# Design review: a minibinder against integration host factor

The starting design was a 94-residue minibinder set against integration host factor, a bacterial DNA-bending protein.

Target sequence: MKKQDLINTVHENANIELSRKITGEIIDTTFNEITGLLKDGKFTYPGFGTFNIRARAERQGVNPSTKQKITIPASNTVGFKVATGWKRTLTEKL

Starting binder: SEEEALRTFAEELKKEFLRFLKALQKPFGVDFKVKVRVILGSGSGSDPDDDDDDDLYFEFEFTPTGGAGNTELAIAIIIAAFFLAMDKFERDLS

In silico complex, binder last:
């Protein structure tokens, strides 16, 4: 899928009030930075916050109530910690 | 209060994130679920040794689905959706 096709599709389907230029810059930045985020598990967006990624492998568990063996599926968590400066700015404006 | 302002911000950002998330999933033909949790650092039930108790933090938990190795794509979609929501919210505050 070409990047421009993705930008146009998102803009049309989300009824986004943002310009196509700004939408495209956000998508482009995200996909360009994803390699670093996956390698380091952390990505800081200056002035706004830090993304982090945690992965949990599929594992076996036991339901303590039923004693049944269960499969706990693999899961991933993307976290975002809001920067203190942005948090302060938001509380001042709201 | 500041806590009420931050919770209002978090709820609005969560709404926009889910809207952008769905819009981004369409062009890729994916349908994964994201559990969104918002954590304000007031520390109820938090580890007392955690210096980050006063932070605002978002968690986006997902399970790779469809049997495809689309974990990278899902992460990129989540991050892009969150960036789009952040940018829209910042413009609404201006």
């Amino acid at each position: 899928m070409k990047k421009q096709d993705l930008i146009n599709t998102v803009h049309e389907n989300a009824n986004i009030e943002l310009s196509r230029k700004i939408t495209g810059e956000i998508i482009d930045t995200t996909f360009n930075e994803i390699t670093g985020l996956l390698k380091d598990g952390k990505f800081t967006y200056p002035g706004f916050g830090t993304f982090n990624i945690r992965a949990r492998a599929e594992r076996q568990g036991v339901n303590p109530s039923t004693k049944q063996k269960i499969t706990i599926p693999a899961s991933n968590t993307v976290g975002f910690k809001v920067a203190t400066g942005w948090k302060r700015t938001l509380t001042e404006k709201l | 209060s500041e806590e009420e302002a931050l919770r209002t911000f978090a709820e609005e950002l969560k709404k926009e994130f889910l809207r952008f998330l769905k819009a981004l999933q369409k062009p890729f033909g994916v349908d994964f679920k994201v559990k969104v949790r918002v954590i304000l650092g007031s520390g109820s039930g938090s580890d007392p040794d955690d210096d980050d108790d006063d932070d605002l933090y978002f968690e986006f938990e997902f399970t790779p689905t469809g049997g495809a190795g689309n974990t990278e794509l899902a992460i990129a979609i989540i991050i892009a959706a969150f960036f789009l929501a952040m940018d829209k919210f910042e413009r609404d505050l201006s």

All structures and binding outcomes here were computed, not measured.

The binder's second strand, from Leu56 to Phe62, paired through backbone hydrogen bonds with the target strand spanning Asn76 to Val82. Its second helix lay against a largely hydrophobic surface including target Ile26, Thr30, Ile34 and Phe51. Its first helix reached the helices at both ends of the target chain.

Each candidate carried swaps in the binder and was compared with the template, the best design so far.

## Leucine 56 to glycine, leucine 84 to arginine

What these swaps did was reduce predicted binding. Gly56 lost leucine's packing and backbone hydrogen bond with target Val82, and Arg84 gave up target Thr23 and Ile26. Flexible glycine may have loosened the strand, though neither swap was tested alone.

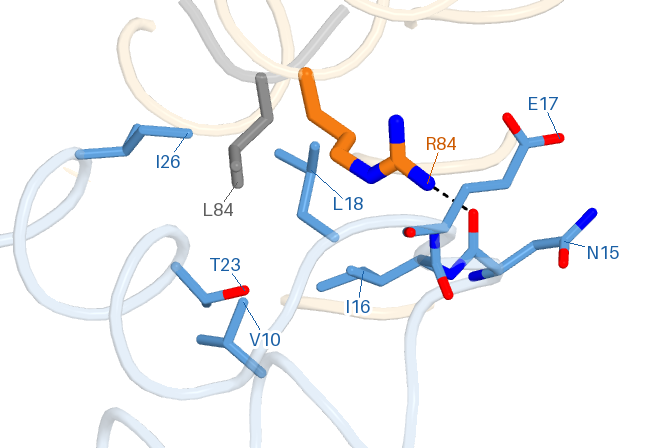
Leucine 84 to arginine, old side chain gray and new orange, with target residues including Ile16, Glu17 and Ile26 in blue. In every panel, a dashed line is a polar contact in that particular model; a bond that most other predictions lack is treated as absent in the text.

## Aspartate 53 to asparagine

The computed call on binding was flat. This loop position had no lasting contact with the target, charged or neutral.

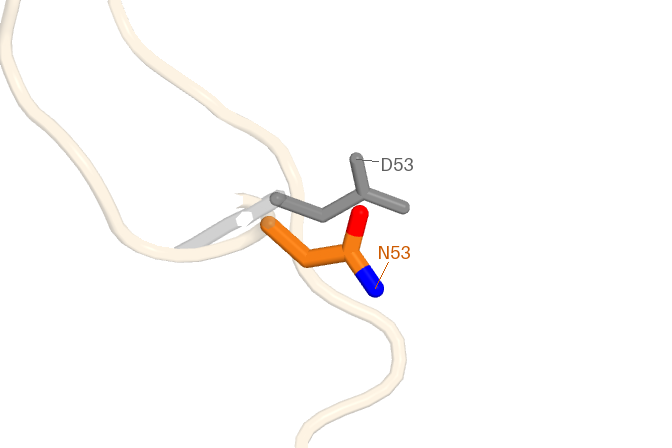
Aspartate 53 to asparagine, with no target residue near enough to draw.

## Aspartate 55 to serine, leucine 93 to tyrosine

Modeling suggested that the binder retained its affinity. Its loop lost both salt bridges to target Lys81, from Asp52 and Asp55, while position 93 shifted from target Lys93 to Leu94. Those bridges may have contributed little.

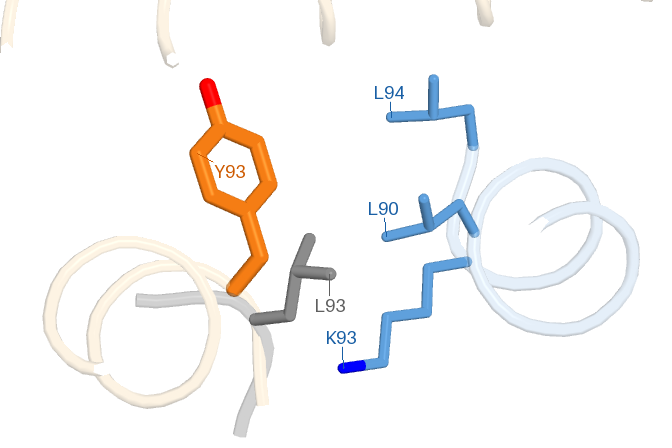
Leucine 93 to tyrosine, beside target Leu90, Lys93 and Leu94.

## Tyrosine 57 to lysine, isoleucine 78 to glutamine

This candidate was flagged as far lower in predicted affinity. Tyr57 had rested against target Lys81, and Ile78 against target Val78, but the altered binder could not be placed reliably. Charge repulsion and a polar group in a hydrophobic contact were both plausible causes.

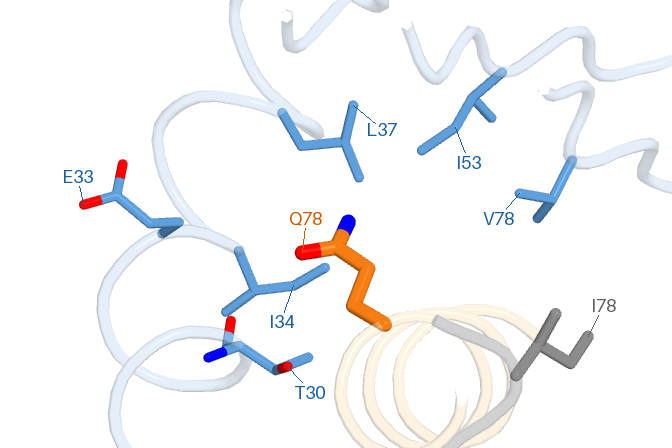
Isoleucine 78 to glutamine, overlaid on the template's pose, near target Ile34, Ile53 and Val78.

## Phenylalanine 9 to methionine, glutamate 72 to leucine

This candidate's modelled binding was on par with the template's. Met9 kept target Trp86 and Leu90 and added Lys87 and Thr91, while Leu72 stayed on target Leu38. Contacts lost elsewhere may have offset the gains.

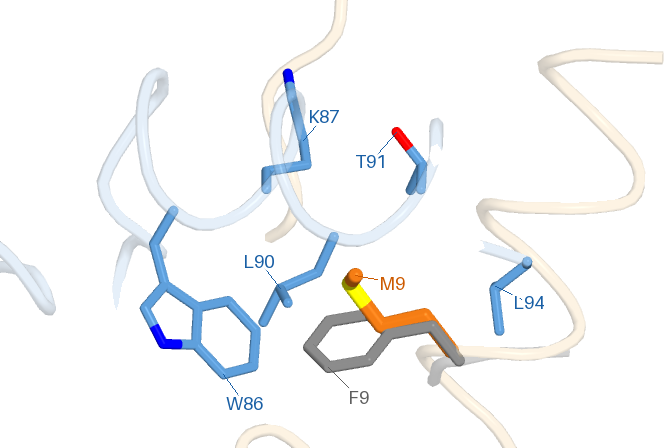
Phenylalanine 9 to methionine, among target Trp86, Lys87, Leu90 and Thr91.

## Arginine 19 to alanine, leucine 84 to methionine, phenylalanine 89 to leucine

These swaps essentially left predicted binding as it was. Ala19 lost the hydrogen bond to target Ala14's backbone, Met84 only grazed the target, and Leu89 let go of target Leu90. The original contacts appeared dispensable in this template.

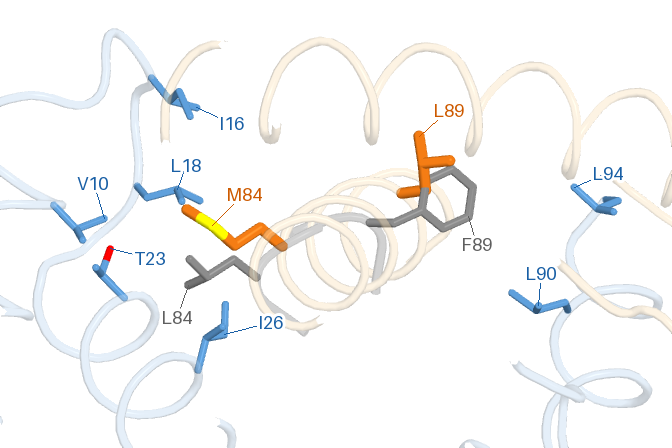
Leucine 84 to methionine and phenylalanine 89 to leucine, with target Ile16, Leu18 and Leu90.

## Tyrosine 57 to valine, glutamate 72 to aspartate

The prediction here was unchanged binding. Both shorter side chains still reached their partners, target Lys81 and Leu38 respectively, and valine generally suits a strand.

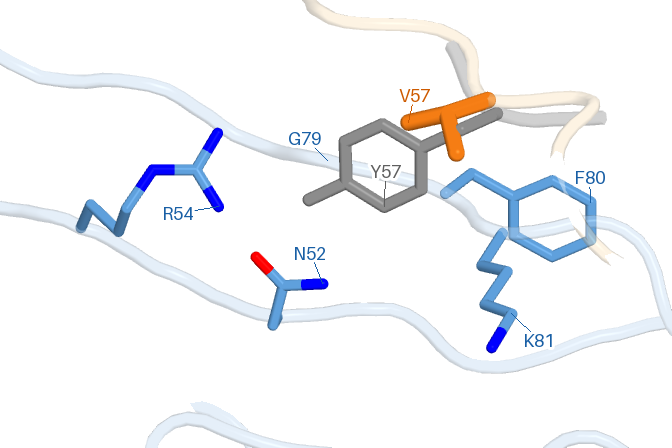
Tyrosine 57 to valine, beside target Gly79, Phe80 and Lys81.

## Alanine 80 to isoleucine, phenylalanine 83 to leucine

Modeling indicated that the binder gained affinity, and this candidate became the template. On the second helix, Ala80 had met only target Thr30, whereas Ile80 also reached target Ile27 and Phe31. Leu83 kept target Tyr45 and Phe51 and traded Thr30 for Ile26 and Phe48. Together, the swaps probably fitted this hydrophobic surface more closely.

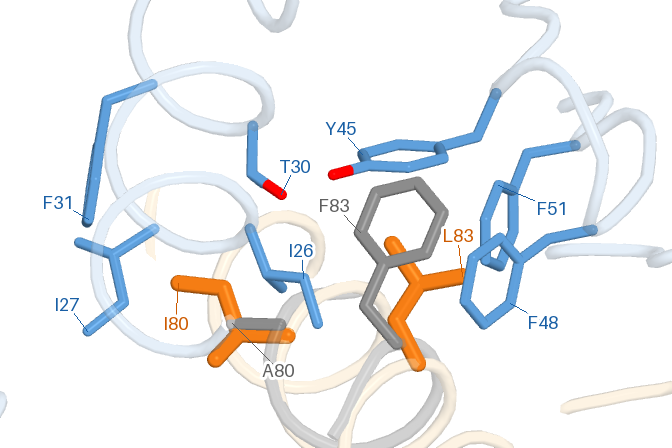
Alanine 80 to isoleucine and phenylalanine 83 to leucine, with target Ile27, Phe31, Tyr45 and Phe48.

## Tyrosine 57 to histidine, phenylalanine 62 to tyrosine, leucine 84 to valine

Predicted affinity registered as flat. His57 stayed on target Lys81, Tyr62 added a hydrogen bond to target Asn76, and Val84 exchanged target Thr23 for Leu18 and Ile26. The strand pairing survived.

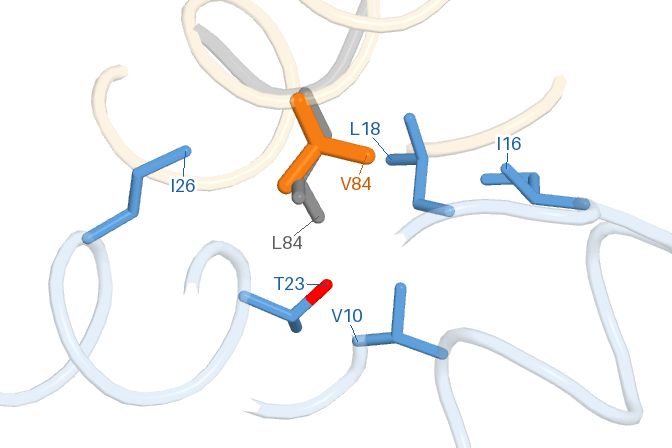
Leucine 84 to valine, near target Val10, Leu18 and Ile26.

## Leucine 24 to isoleucine, leucine 83 to lysine, aspartate 87 to leucine

This candidate was expected to bind about as well as the template. Ile24 lost target Leu6, and Leu87 gained target Ile26. Lys83 left target Phe48 and Phe51, but a hydrogen bond to target Thr30 and a salt bridge with target Glu33 may have compensated.

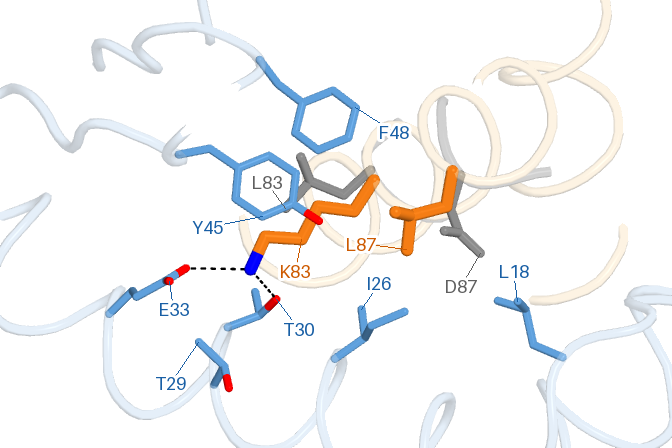
Leucine 83 to lysine and aspartate 87 to leucine, with target Ile26, Thr30, Glu33 and Phe48.

## Phenylalanine 9 to isoleucine

What this single swap did was boost predicted binding, and it was carried forward. Ile9 kept target Trp86 and Leu90 and added Thr91 and Leu94, while binder Ala5 and Thr8 also settled against target Leu94. The compact, branched side chain may have let the helices nest more closely. Methionine had brought no gain, though in another template and alongside another swap.

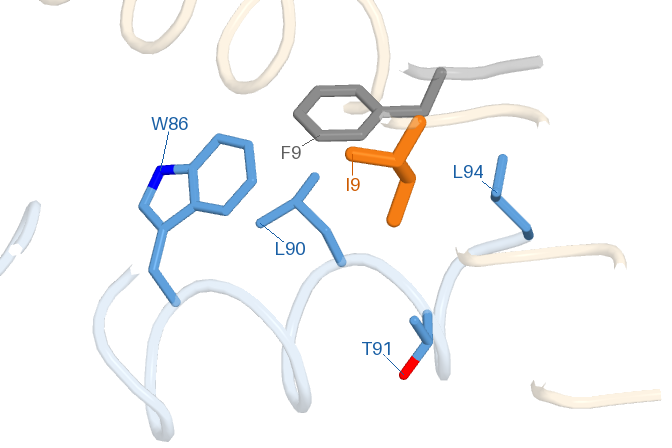
Phenylalanine 9 to isoleucine, among target Trp86, Leu90, Thr91 and Leu94.

## Leucine 6 to methionine, aspartate 51 to leucine, glutamate 59 to aspartate

The call was no change in modelled binding. Met6 lost target Thr91, Leu51 only brushed target Lys81, and Asp59 formed a salt bridge with target Arg54. These shifts seemed to be minor or to cancel.

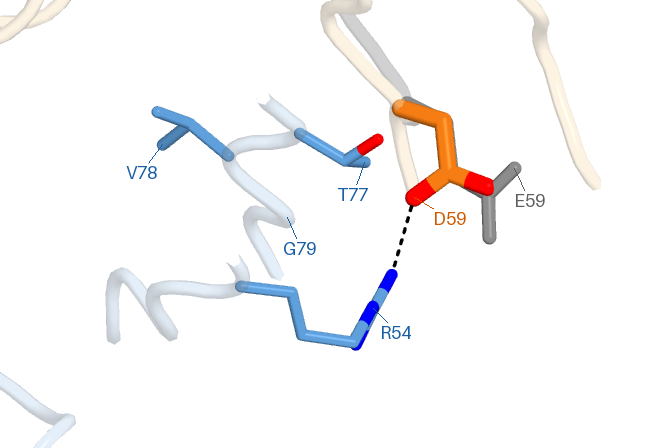
Glutamate 59 to aspartate, beside target Arg54 and Thr77.

## Isoleucine 79 to valine, lysine 88 to glutamine, phenylalanine 89 to valine

Modeling suggested a gain in affinity, and all three swaps entered the template. Val79 lost target Phe43, and Val89 drew back from target Trp86 and Leu90. Lys88 had simply leaned on target Leu18, but Gln88 also hydrogen-bonded to the backbone of target Asn15 and Ile16. Binder Glu16 and Arg19 gained bonds to target Asn15 too. This polar network on the target loop was a plausible cause, though no swap was isolated.

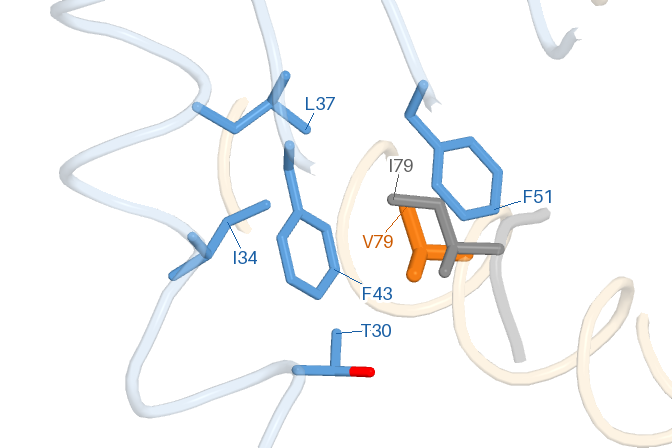
Isoleucine 79 to valine, near target Thr30, Phe43 and Phe51.

## Arginine 19 to tyrosine, phenylalanine 82 to leucine

Predicted affinity was flagged as down. Tyr19 bonded to the backbone of target Asn13 through Asn15, and Leu82 added target Phe51. However, binder Glu16 and Gln88 lost their bonds to target Asn15, which may have outweighed the additions.

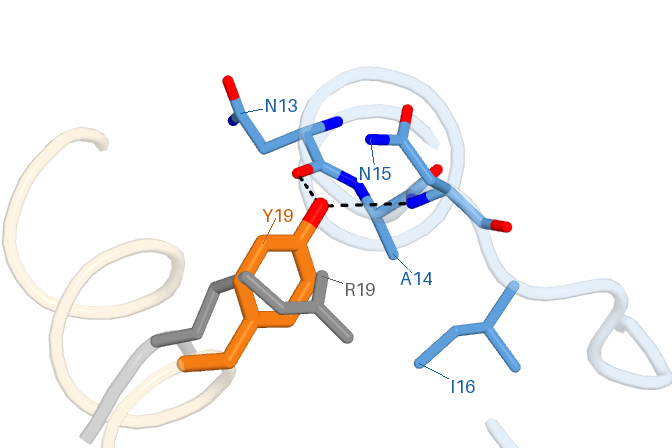
Arginine 19 to tyrosine, beside target Asn13, Ala14 and Asn15.

## Phenylalanine 20 to tryptophan, proline 27 to alanine, phenylalanine 62 to glutamate

This candidate's computed binding was weaker than the template's. Trp20 added target Leu18, and Ala27 traded target Leu6 for Thr9. Glu62 kept its backbone bond to target Asn76 but lacked the ring's packing. Either loss could have mattered, as could binder Arg19's lost bond to target Asn15.

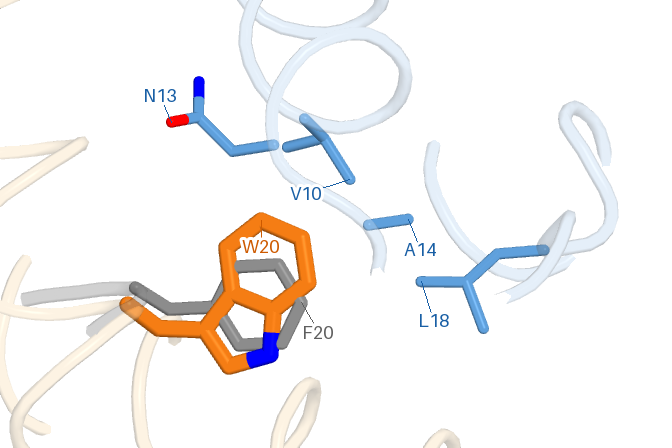
Phenylalanine 20 to tryptophan, near target Val10, Ala14 and Leu18.

## Aspartate 55 to serine, phenylalanine 62 to leucine, glutamate 72 to arginine

The net effect was to reduce predicted binding. Ser55 lost the salt bridge to target Lys81, a loss tolerated earlier. Leu62 kept its contacts, and Arg72 added a hydrogen bond to target Thr35. These local changes explained little, although binder Glu16 and Arg19 both lost their bonds to target Asn15.

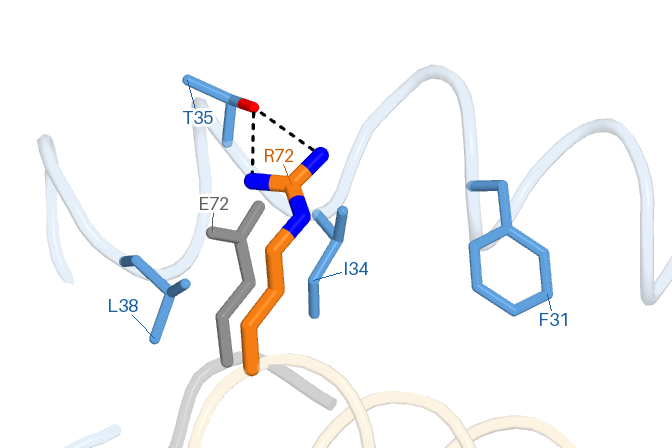
Glutamate 72 to arginine, beside target Ile34, Thr35 and Leu38.

## Glutamate 72 to serine, methionine 86 to histidine, arginine 91 to leucine

The computed call on binding was sharply down. Ser72 scarcely reached target Ile34 and Leu38, His86 lost target Phe80, and Leu91 gave up a hydrogen bond to target Glu17's backbone. Polar histidine may have suited the aromatic cluster poorly, but its share of the loss was unknown.

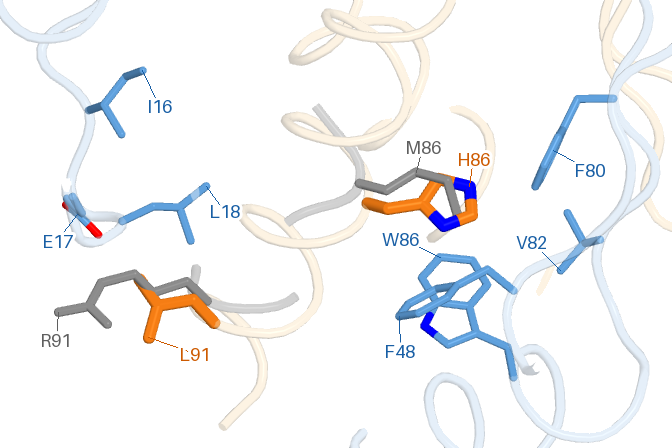
Methionine 86 to histidine and arginine 91 to leucine, with target Glu17, Phe48, Phe80 and Trp86.

## Proline 27 to glycine, alanine 76 to methionine

Modeling suggested that the binder lost affinity. Gly27 gave up proline's contacts with target Met1 and Leu6, and Met76 traded target Phe31 for Leu6. Binder Glu16 and Arg19 again lost their bonds to target Asn15, perhaps because the first helix shifted.

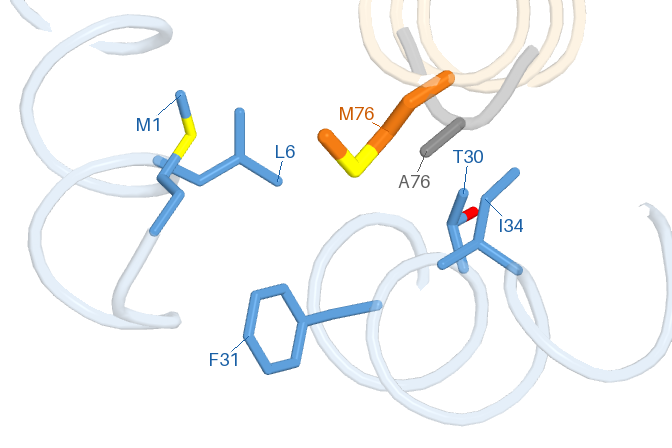
Alanine 76 to methionine, near target Leu6, Phe31 and Ile34.

## The final design and what the target wants

The best design combined phenylalanine 9 to isoleucine, isoleucine 79 to valine, alanine 80 to isoleucine, phenylalanine 83 to leucine, lysine 88 to glutamine and phenylalanine 89 to valine. It was predicted to bind far better than the start, with a confidently modelled interface.

Final binder: SEEEALRTIAEELKKEFLRFLKALQKPFGVDFKVKVRVILGSGSGSDPDDDDDDDLYFEFEFTPTGGAGNTELAIAIIVIAFLLAMDQVERDLS

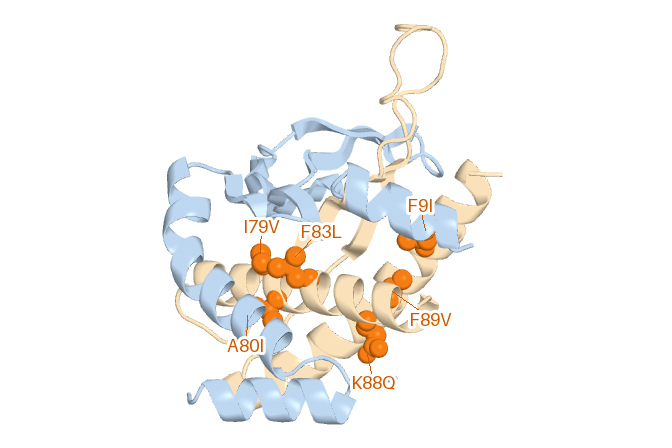
The final complex, target pale blue and binder pale orange, with side chains changed from the start as orange spheres.

The predictions favored an intact backbone pairing along binder positions 56 to 62, supported by well-fitted aliphatic side chains: Ile9 against the target's last helix, and Ile80 with Leu83 on the hydrophobic surface around target Thr30. They also favored polar groups facing the target loop at Asn15, supplied by binder Glu16, Arg19 and Gln88. Every later candidate that disturbed this network scored lower, while swaps in the binder's acidic loop generally made little difference.

The warnings all came from combined swaps, so each remained tentative. The predictions disfavored candidates with glycine at binder position 27 or 56, a nonaromatic residue at 62, lysine at 57 facing target Lys81, or polar replacements for binder Ile78 and Met86.